# Minibinder variants against a CRP-like cAMP-binding protein

The target is a CRP-like cAMP-binding protein from Actinopolymorpha.

Target sequence: MDSKEMAEFAGHPILNGLRDDLLASLAAHARTIRFPAETRIFDEGQVADRFWLVCDGQVALDLHVPGRGMLLVDTVSPGAVLGWSWLFPPYRWRFGATAAAPTRAMEIAAGPVRELAENDAEFGRATYQRLSEVAVGRLQATRLRLLDVDVEAAERPSSA

Starting binder sequence: SKFSFRGLINFEEIIILAFLLKKLKKLMGPEDYKRIFEAIAKELGVSPDELDEFVDEFSRFIH

The predicted pose of the binder on its target:
Amino acid sequence: MDSKEMAEFAGHPILNGLRDDLLASLAAHARTIRFPAETRIFDEGQVADRFWLVCDGQVALDLHVPGRGMLLVDTVSPGAVLGWSWLFPPYRWRFGATAAAPTRAMEIAAGPVRELAENDAEFGRATYQRLSEVAVGRLQATRLRLLDVDVEAAERPSSA
Amino acid sequence: SKFSFRGLINFEEIIILAFLLKKLKKLMGPEDYKRIFEAIAKELGVSPDELDEFVDEFSRFIH
Repeated sequence: MDSKEMAEFAGHPILNGLRDDLLASLAAHARTIRFPAETRIFDEGQVADRFWLVCDGQVALDLHVPGRGMLLVDTVSPGAVLGWSWLFPPYRWRFGATAAAPTRAMEIAAGPVRELAENDAEFGRATYQRLSEVAVGRLQATRLRLLDVDVEAAERPSSA
Repeated sequence: SKFSFRGLINFEEIIILAFLLKKLKKLMGPEDYKRIFEAIAKELGVSPDELDEFVDEFSRFIH
């Protein structure tokens, strides 16, 4: 990763404010990647072995419903994370992803990140804390209260 | 009631948050974890007890 790439990596909103040694550890497993518009990035059910920090462009998330086709469920914009299912078992994508426009991202290998988080308590704390802050922001951005989620969960006690 | 696409996204986001909090609980001292947990509950507009109940309920789907 050259100095221009490293400066962009360190400046990404998700990584901003992390210590330099933690950034260097992540950067060792990252590369810039470009997706032409309409590129299928991953399918639901595939192994979630990497994730992306979107720098430019836009990614559409979808869910295939038999008899109904693919339905748009969300979009991922610059400054956001594409791909979360790598964090927890069974480590398989829960949605599909397609570049809705020409998209540039920093692709990060999930395996090395999981290993770092397990073998270095400071890395784990910093990484999981930053990701929890992002997840809270996503919940707030949907403008849905946890009360709304609680009502739906109570109506569907066997929900996955 | 019908399962909505917005509700589906919120369900996964709650699962993600529940997983991350479980990891942080193991990686932080109890006072530091309590501060973060209470800050998150405040930011989401729920009590800490409500957040704890949601995390417990949804974390069962991870294990």

All structures and binding outcomes described here come from computation, not from measurement.

## Ser1→Arg/Arg6→Ile/Leu24→Gln

The starting binder is the first reference. Its Ser1 only grazes target Glu155 and Arg156, its loop residue Arg6 has no consistent partner, and Leu24, in its first helix, rests against target Arg125, Tyr128 and Gln129.

This variant is expected to reduce affinity sharply, and no reliable binding pose emerges. A polar amide at position 24 may be a poor substitute for leucine against the tyrosine ring, although the other swaps could also be responsible.

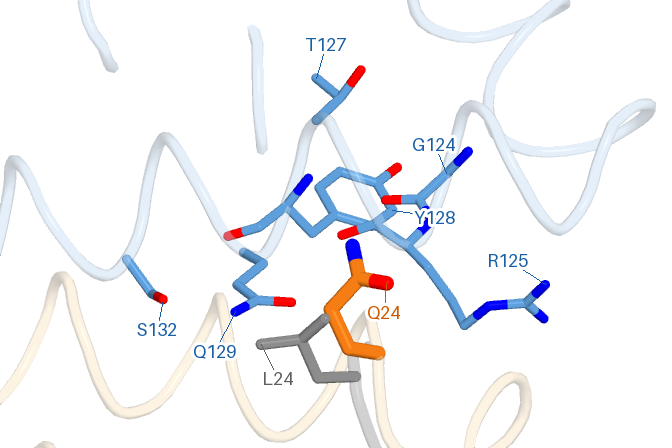
Leu24→Gln, overlaid on the earlier pose near target Arg125, Tyr128 and Gln129, with the old side chain gray, the new one orange and target residues blue. Here and below, any dashes link polar atoms that lie close in one sampled model; only those that persist from model to model count as bonds in the text.

## Leu17→Tyr/Leu24→Met

Leu17, in the binder's first helix, lies against target Ser132 and Val136. It becomes an aromatic residue, while binder Leu24, beside target Tyr128, becomes a flexible methionine.

The modelled interaction gets much weaker, leaving the binder without a dependable placement. Tyrosine may be too large to lie this close to the target helix, or methionine may fill the leucine's space poorly.

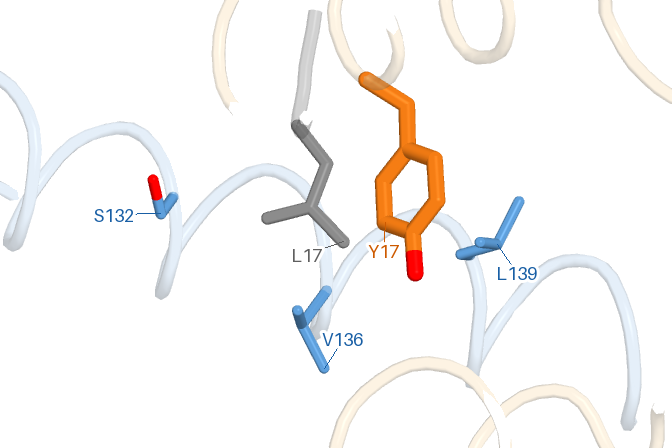
Leu17→Tyr beside target Ser132, Val136 and Leu139.

## Leu20→Phe/Leu24→Phe

Binder Leu20 sits among target Leu87, Tyr128, Leu131 and Ser132. Leu24 follows a helical turn later and shares Tyr128 as a partner.

Replacing both with phenylalanine is predicted to destabilize the complex severely. The pose is too uncertain to assign contacts. The swaps keep the surface hydrophobic, so size and shape are the likelier problem: rigid rings could hold the binder and target helices apart.

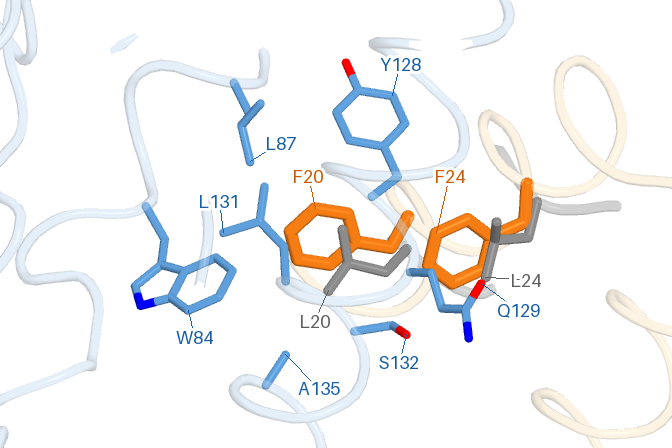
Leu20→Phe/Leu24→Phe, with target residues including Leu87, Tyr128, Leu131 and Ser132.

## Ile16→Val/Leu20→Phe/Phe54→Tyr

Binder Ile16 contacts target Trp84 and Phe88, next to the patch that Leu20 occupies. Phe54, in the binder's third helix, touches target Leu146 and Asp150.

The variant comes out far behind in the prediction, again without a credible pose. It shares Phe20 with the previous variant, which suggests crowding there, though the shorter Val16 or the added hydroxyl of Tyr54 may contribute.

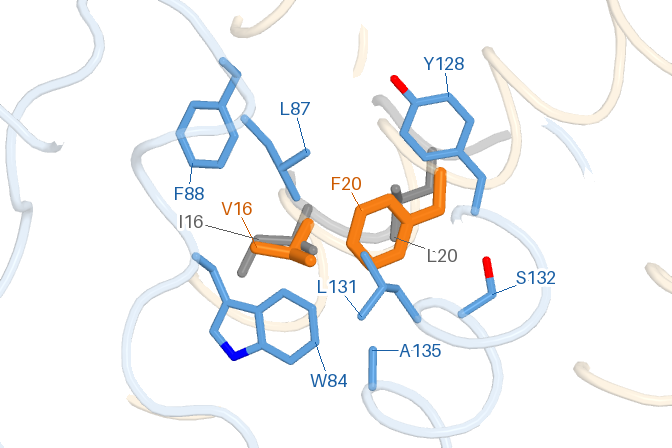
Ile16→Val/Leu20→Phe near target Trp84, Leu87, Phe88 and Tyr128.

## Glu13→Ala/Leu20→Val

Glu13, in the binder's first helix, touches target Leu139 and forms a salt bridge with Arg138, but also lies near the like charge of Asp74. Binder Leu20, against target Leu87, Tyr128, Leu131 and Ser132, is shortened alongside it.

Together the swaps are expected to enhance affinity, and this variant becomes the reference. The pose shifts. Ala13 still touches Leu139, and Val20 keeps the leucine's partners except Leu87. Binder Glu12 takes over the salt bridge to Arg138 and meets target Trp84, while binder Ile16 trades target Phe88 for Ala135. Binder Phe54 leaves target Leu146.

Relief of charge repulsion and a closer fit of the smaller side chains are both plausible causes, and neither swap is tested alone.

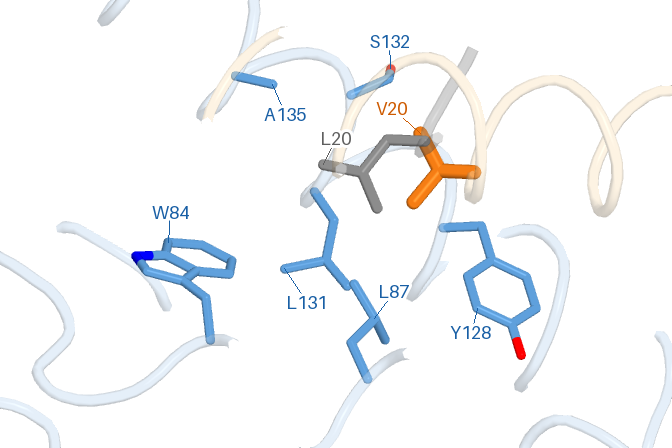
Leu20→Val among target Leu87, Tyr128, Leu131 and Ser132.

## Ser4→Trp/Leu17→Ile/Ile62→Trp

In the new reference, binder Ser4 is in a loop with no lasting target contact. Leu17 lies on target Ser132 and Ala135, and Ile62, in the binder's third helix, touches target Phe88.

The modelled interaction gets weaker. Trp4 reaches target Val65 and Leu71, Ile17 moves to Ala135 and Val136, and Trp62 meets Pro89. The pose shifts, adding contacts around target Thr142, Leu144 and Leu146 but separating binder Glu12, Phe19 and Val20 from target Trp84, Tyr128 and Leu131, respectively. The gains at the edge apparently do not repay the losses at the center.

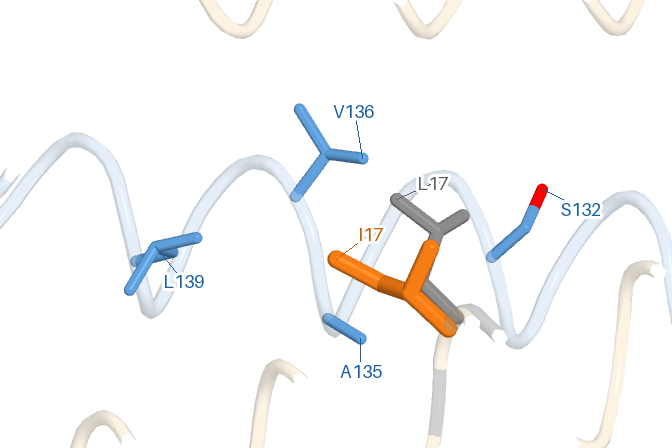
Leu17→Ile beside target Ser132, Ala135 and Val136.

## Ile14→Ala

Ile14, in the binder's first helix, leans on target Leu139. This swap trims it to a methyl group.

The change is predicted to stabilize the complex and is carried forward. Ala14 hardly reaches Leu139, but binder Ile9, Asn10 and Phe11 gain contacts with target Val73, Leu144 and Ala154, respectively. Binder Leu17 loses target Ala135. Removing bulk may let the start of the helix settle against the target, and alanine also favors helical structure more than isoleucine does.

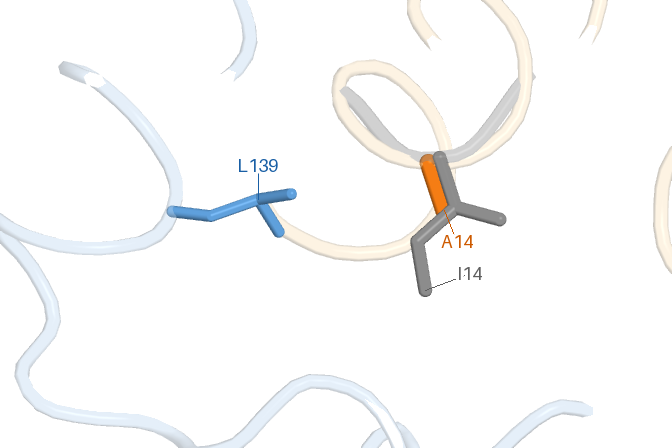
Ile14→Ala next to target Leu139.

## Ile9→Val

Binder Ile9, near the start of the first helix, touches target Val73, Asp74 and Phe95. Valine is one carbon shorter with the same branching.

Predicted affinity is essentially unchanged, so the reference keeps isoleucine. Val9 retains only Asp74. Binder Leu17 regains target Ala135, and binder Phe58 loses target Val149. The extra reach of isoleucine seems to matter little.

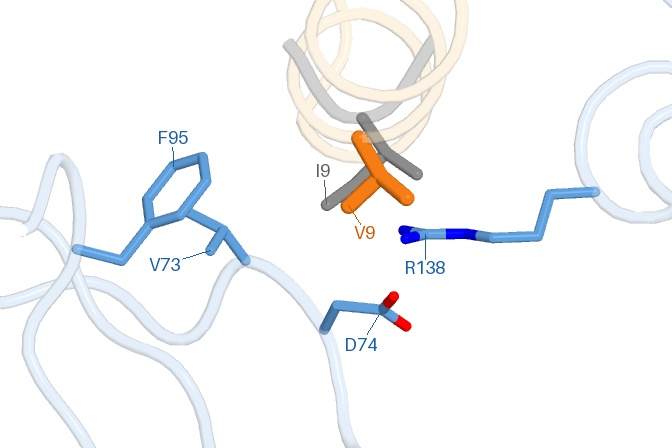
Ile9→Val near target Val73, Asp74 and Phe95.

## Leu8→Met/Leu24→Asn/Phe54→Leu

These swaps are spread across the binder. Leu8 touches target Phe95, Leu24 lies on Arg125, Tyr128 and Gln129, and Phe54 contacts Leu146 in the current reference.

A large drop in affinity is expected, and the binder finds no convincing pose. Short, polar asparagine would cover Tyr128 poorly and tends to weaken helices. Every variant that replaces Leu24 has fared this badly, which points to that position, although each carries other swaps too.

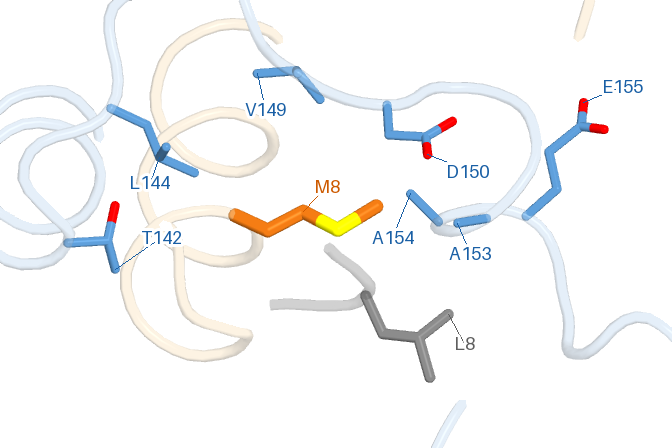
Leu8→Met, overlaid on the earlier pose, with target residues including Thr142, Leu144, Val149 and Ala154.

## Lys34→Arg/Glu43→Gln

Both positions are in the binder's second helix. Lys34 has no regular target partner, while Glu43 touches target Val136 and Gln140 and hydrogen-bonds to Gln140 through a backbone group.

The variant comes out level in the prediction and is not retained. Arg34 also stays clear of the target. Gln43 packs less against Gln140 but preserves the hydrogen bond and the Val136 contact, which suggests that neither needs a negative charge.

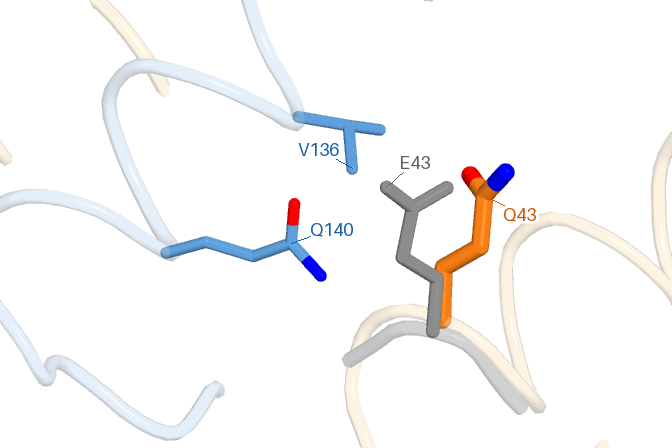
Glu43→Gln beside target Val136 and Gln140.

## Ser1→Asp

The binder's N-terminal serine makes no persistent target contact in the reference. Aspartate puts a negative charge there.

The modelled interaction is about as strong as before, and Ser1 stays. Asp1 merely brushes target Arg68. Opposite charges probably gain little from a loose encounter at an exposed chain end.

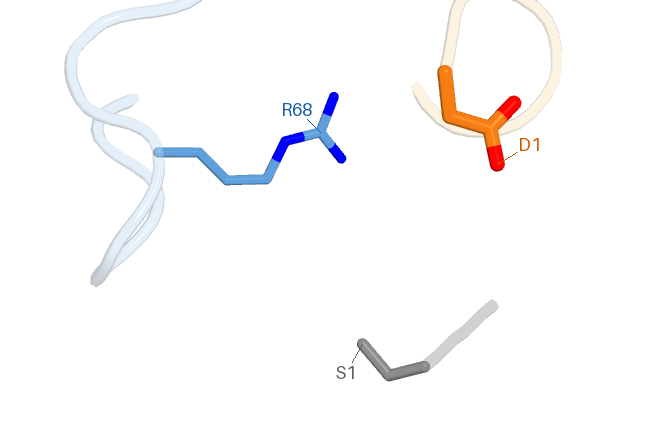
Ser1→Asp near target Arg68, with the old binder overlaid on the new pose.

## Leu27→Tyr

Leu27, at the end of the binder's first helix, nestles against target Ala121, Gly124, Arg125 and Tyr128.

Tyrosine here is predicted to destabilize the complex. It keeps those partners and adds a hydrogen bond to the backbone of target Ala117. Farther away, binder Leu8 and Glu12 gain target Leu63 and Phe95, while binder Phe11, Ile36 and Leu44 lose target Ala154, Gln129 and Leu146. The ring may disturb how the binder sits, at a cost the hydrogen bond does not cover.

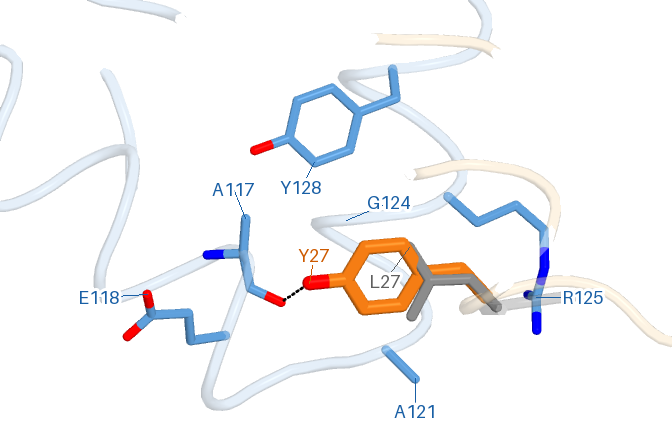
Leu27→Tyr with target Ala117, Ala121, Gly124, Arg125 and Tyr128.

## Leu27→Phe

The same binder leucine, over target Ala121, Gly124, Arg125 and Tyr128, now becomes an aromatic residue without a hydroxyl.

This variant also comes out behind in the prediction. Phe27 keeps the leucine's partners and binder Leu17 picks up target Ala135, but binder Ile36 again parts from target Gln129. With both aromatics doing worse, the ring itself is the likely difficulty in this shallow site.

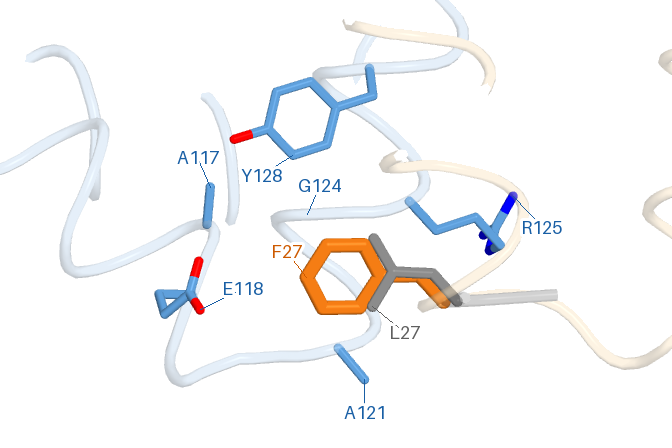
Leu27→Phe against target Ala121, Gly124, Arg125 and Tyr128.

## His63→Gln

His63, the binder's last residue, makes only glancing contact with target Pro89.

No real change in affinity is expected, and the reference stands. Gln63 has no stable partner, consistent with a chain end that contributes little.

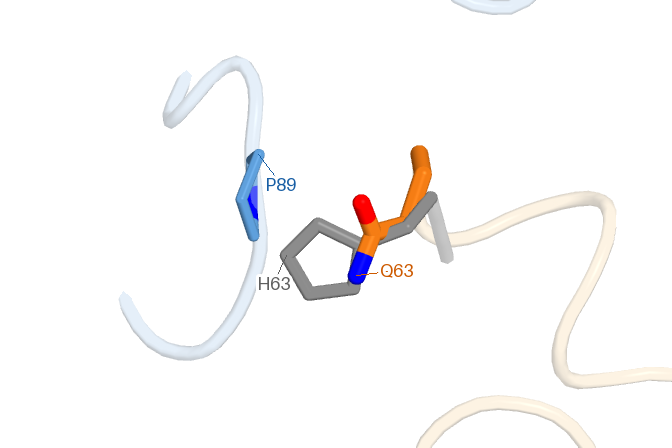
His63→Gln near target Pro89.

## Lys2→Phe/Phe11→Leu/Phe19→Ser

Binder Lys2 is in a loop with no settled target contact. In the first helix, Phe11 touches target Ala154 and Phe19 lies against target Leu87 and Phe88.

The combination is expected to reduce affinity. Phe2 finds no partner and Leu11 keeps Ala154, but Ser19 scarcely reaches Leu87 or Phe88. Binder Glu57 gains target Val151, and binder Leu27 loses target Ala121. Uncovering the hydrophobic patch at position 19 is the most plausible cause, though that swap is not isolated.

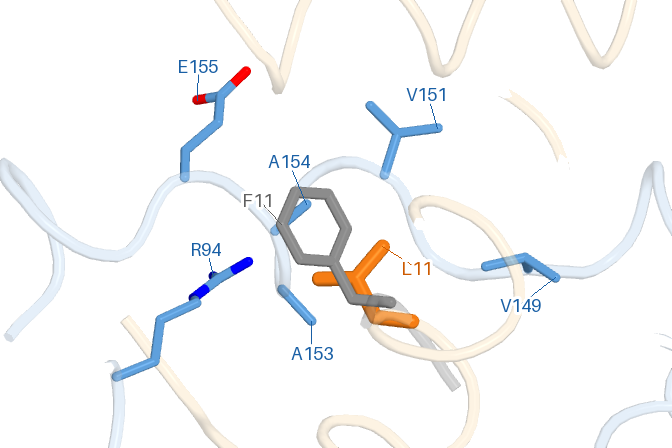
Phe11→Leu with target residues including Arg94, Val151 and Ala154.

## Leu8→Pro/Asn10→Glu/His63→Gln

At the start of the binder's first helix, Leu8 touches target Phe95, and Asn10 contacts Thr142 and Leu144, with a hydrogen bond to Thr142. Binder His63 just skims target Pro89.

The modelled interaction gets stronger, making this variant the reference. Pro8 fits against target Leu63, Val73 and Phe95. Glu10 keeps only the packing on Thr142, and Gln63 rests on Pro89. Binder Phe5 leaves target Leu71 and Val73, and binder Glu43 stops packing against target Gln140.

Since His63→Gln alone is neutral, the benefit probably comes from position 8, position 10 or both. Proline can suit a helix's first turn while offering a compact nonpolar surface, and glutamate is generally favorable near a helix's N-terminus.

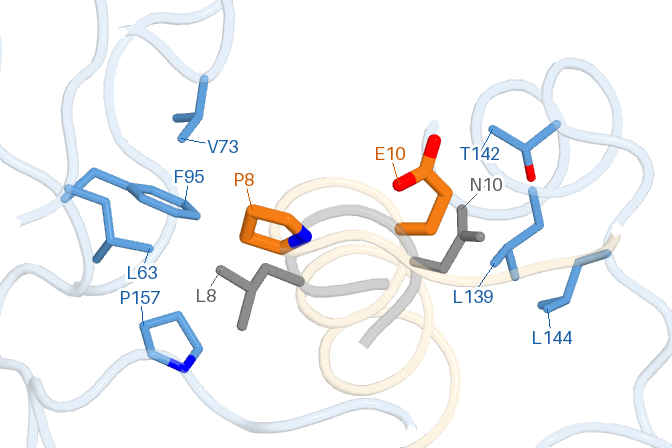
Leu8→Pro/Asn10→Glu with target residues including Leu63, Val73, Phe95 and Thr142.

## Ile9→Val beside Pro8

With proline preceding it, binder Ile9 touches target Asp74 and Phe95.

Shortening it neither stabilizes nor destabilizes the predicted complex appreciably, so isoleucine remains. Val9 keeps Asp74 and exchanges Phe95 for Val73. The position appears to accept either side chain in both backgrounds.

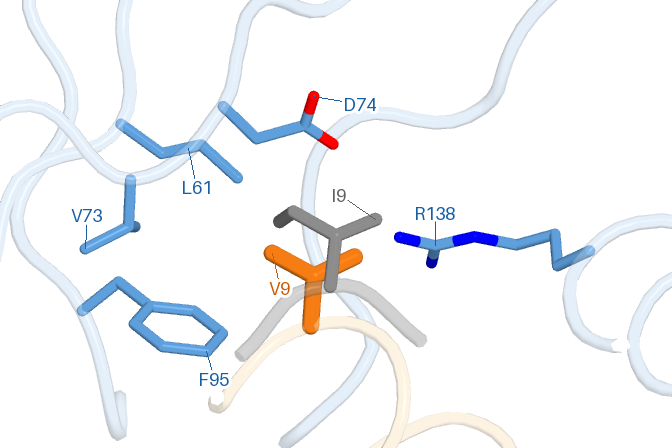
Ile9→Val near target Val73, Asp74 and Phe95.

## Final design

The best design carries Leu8→Pro/Asn10→Glu/Glu13→Ala/Ile14→Ala/Leu20→Val/His63→Gln. It comes out far ahead of the starting binder in the prediction, and its interface is modelled with confidence.

Final binder sequence: SKFSFRGPIEFEAAIILAFVLKKLKKLMGPEDYKRIFEAIAKELGVSPDELDEFVDEFSRFIQ

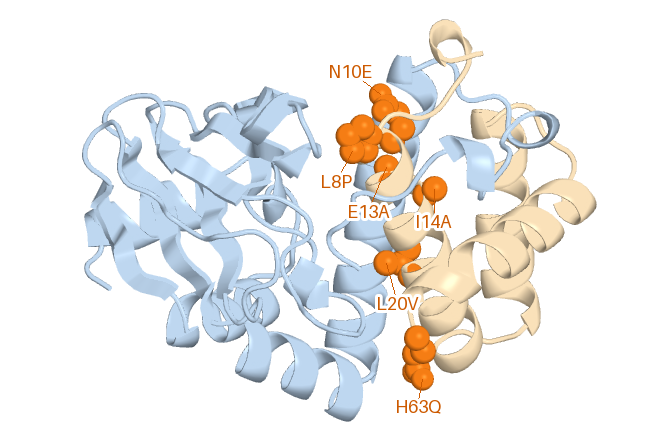
The final complex, with the target pale blue, the binder pale orange and side chains that differ from the start as orange spheres.

## What this target wants from a binder

The predictions favor a binder helix with small to medium aliphatic side chains along the target helix from Ala121 to Leu139. Binder Leu17, Val20, Leu24 and Leu27 form this strip, supported from the second helix by Ile36, Ile40 and Leu44. Beside it, binder Ile15, Ile16 and Phe19 provide hydrophobic cover for target Trp84, Leu87 and Phe88.

Near the start of the helix, the favored design has Pro8 against target Leu63, Val73 and Phe95, isoleucine or valine at position 9, Glu10 by target Thr142, and alanines at 13 and 14 near target Leu139. Binder Glu12 and Lys23 supply salt bridges to target Arg138 and Glu118. Swaps at the binder's two terminal residues make little predicted difference on their own.

The clearest things to avoid are an aromatic ring at position 27 and the bulk of isoleucine at 14. Variants with several swaps also argue, less directly, against aromatics at 17 or 20, replacing Leu24, a small polar residue at 19, and an acidic residue at 13 near target Asp74. Overall, the predictions favor a close fit along the central helix over larger side chains that add contacts at the edges.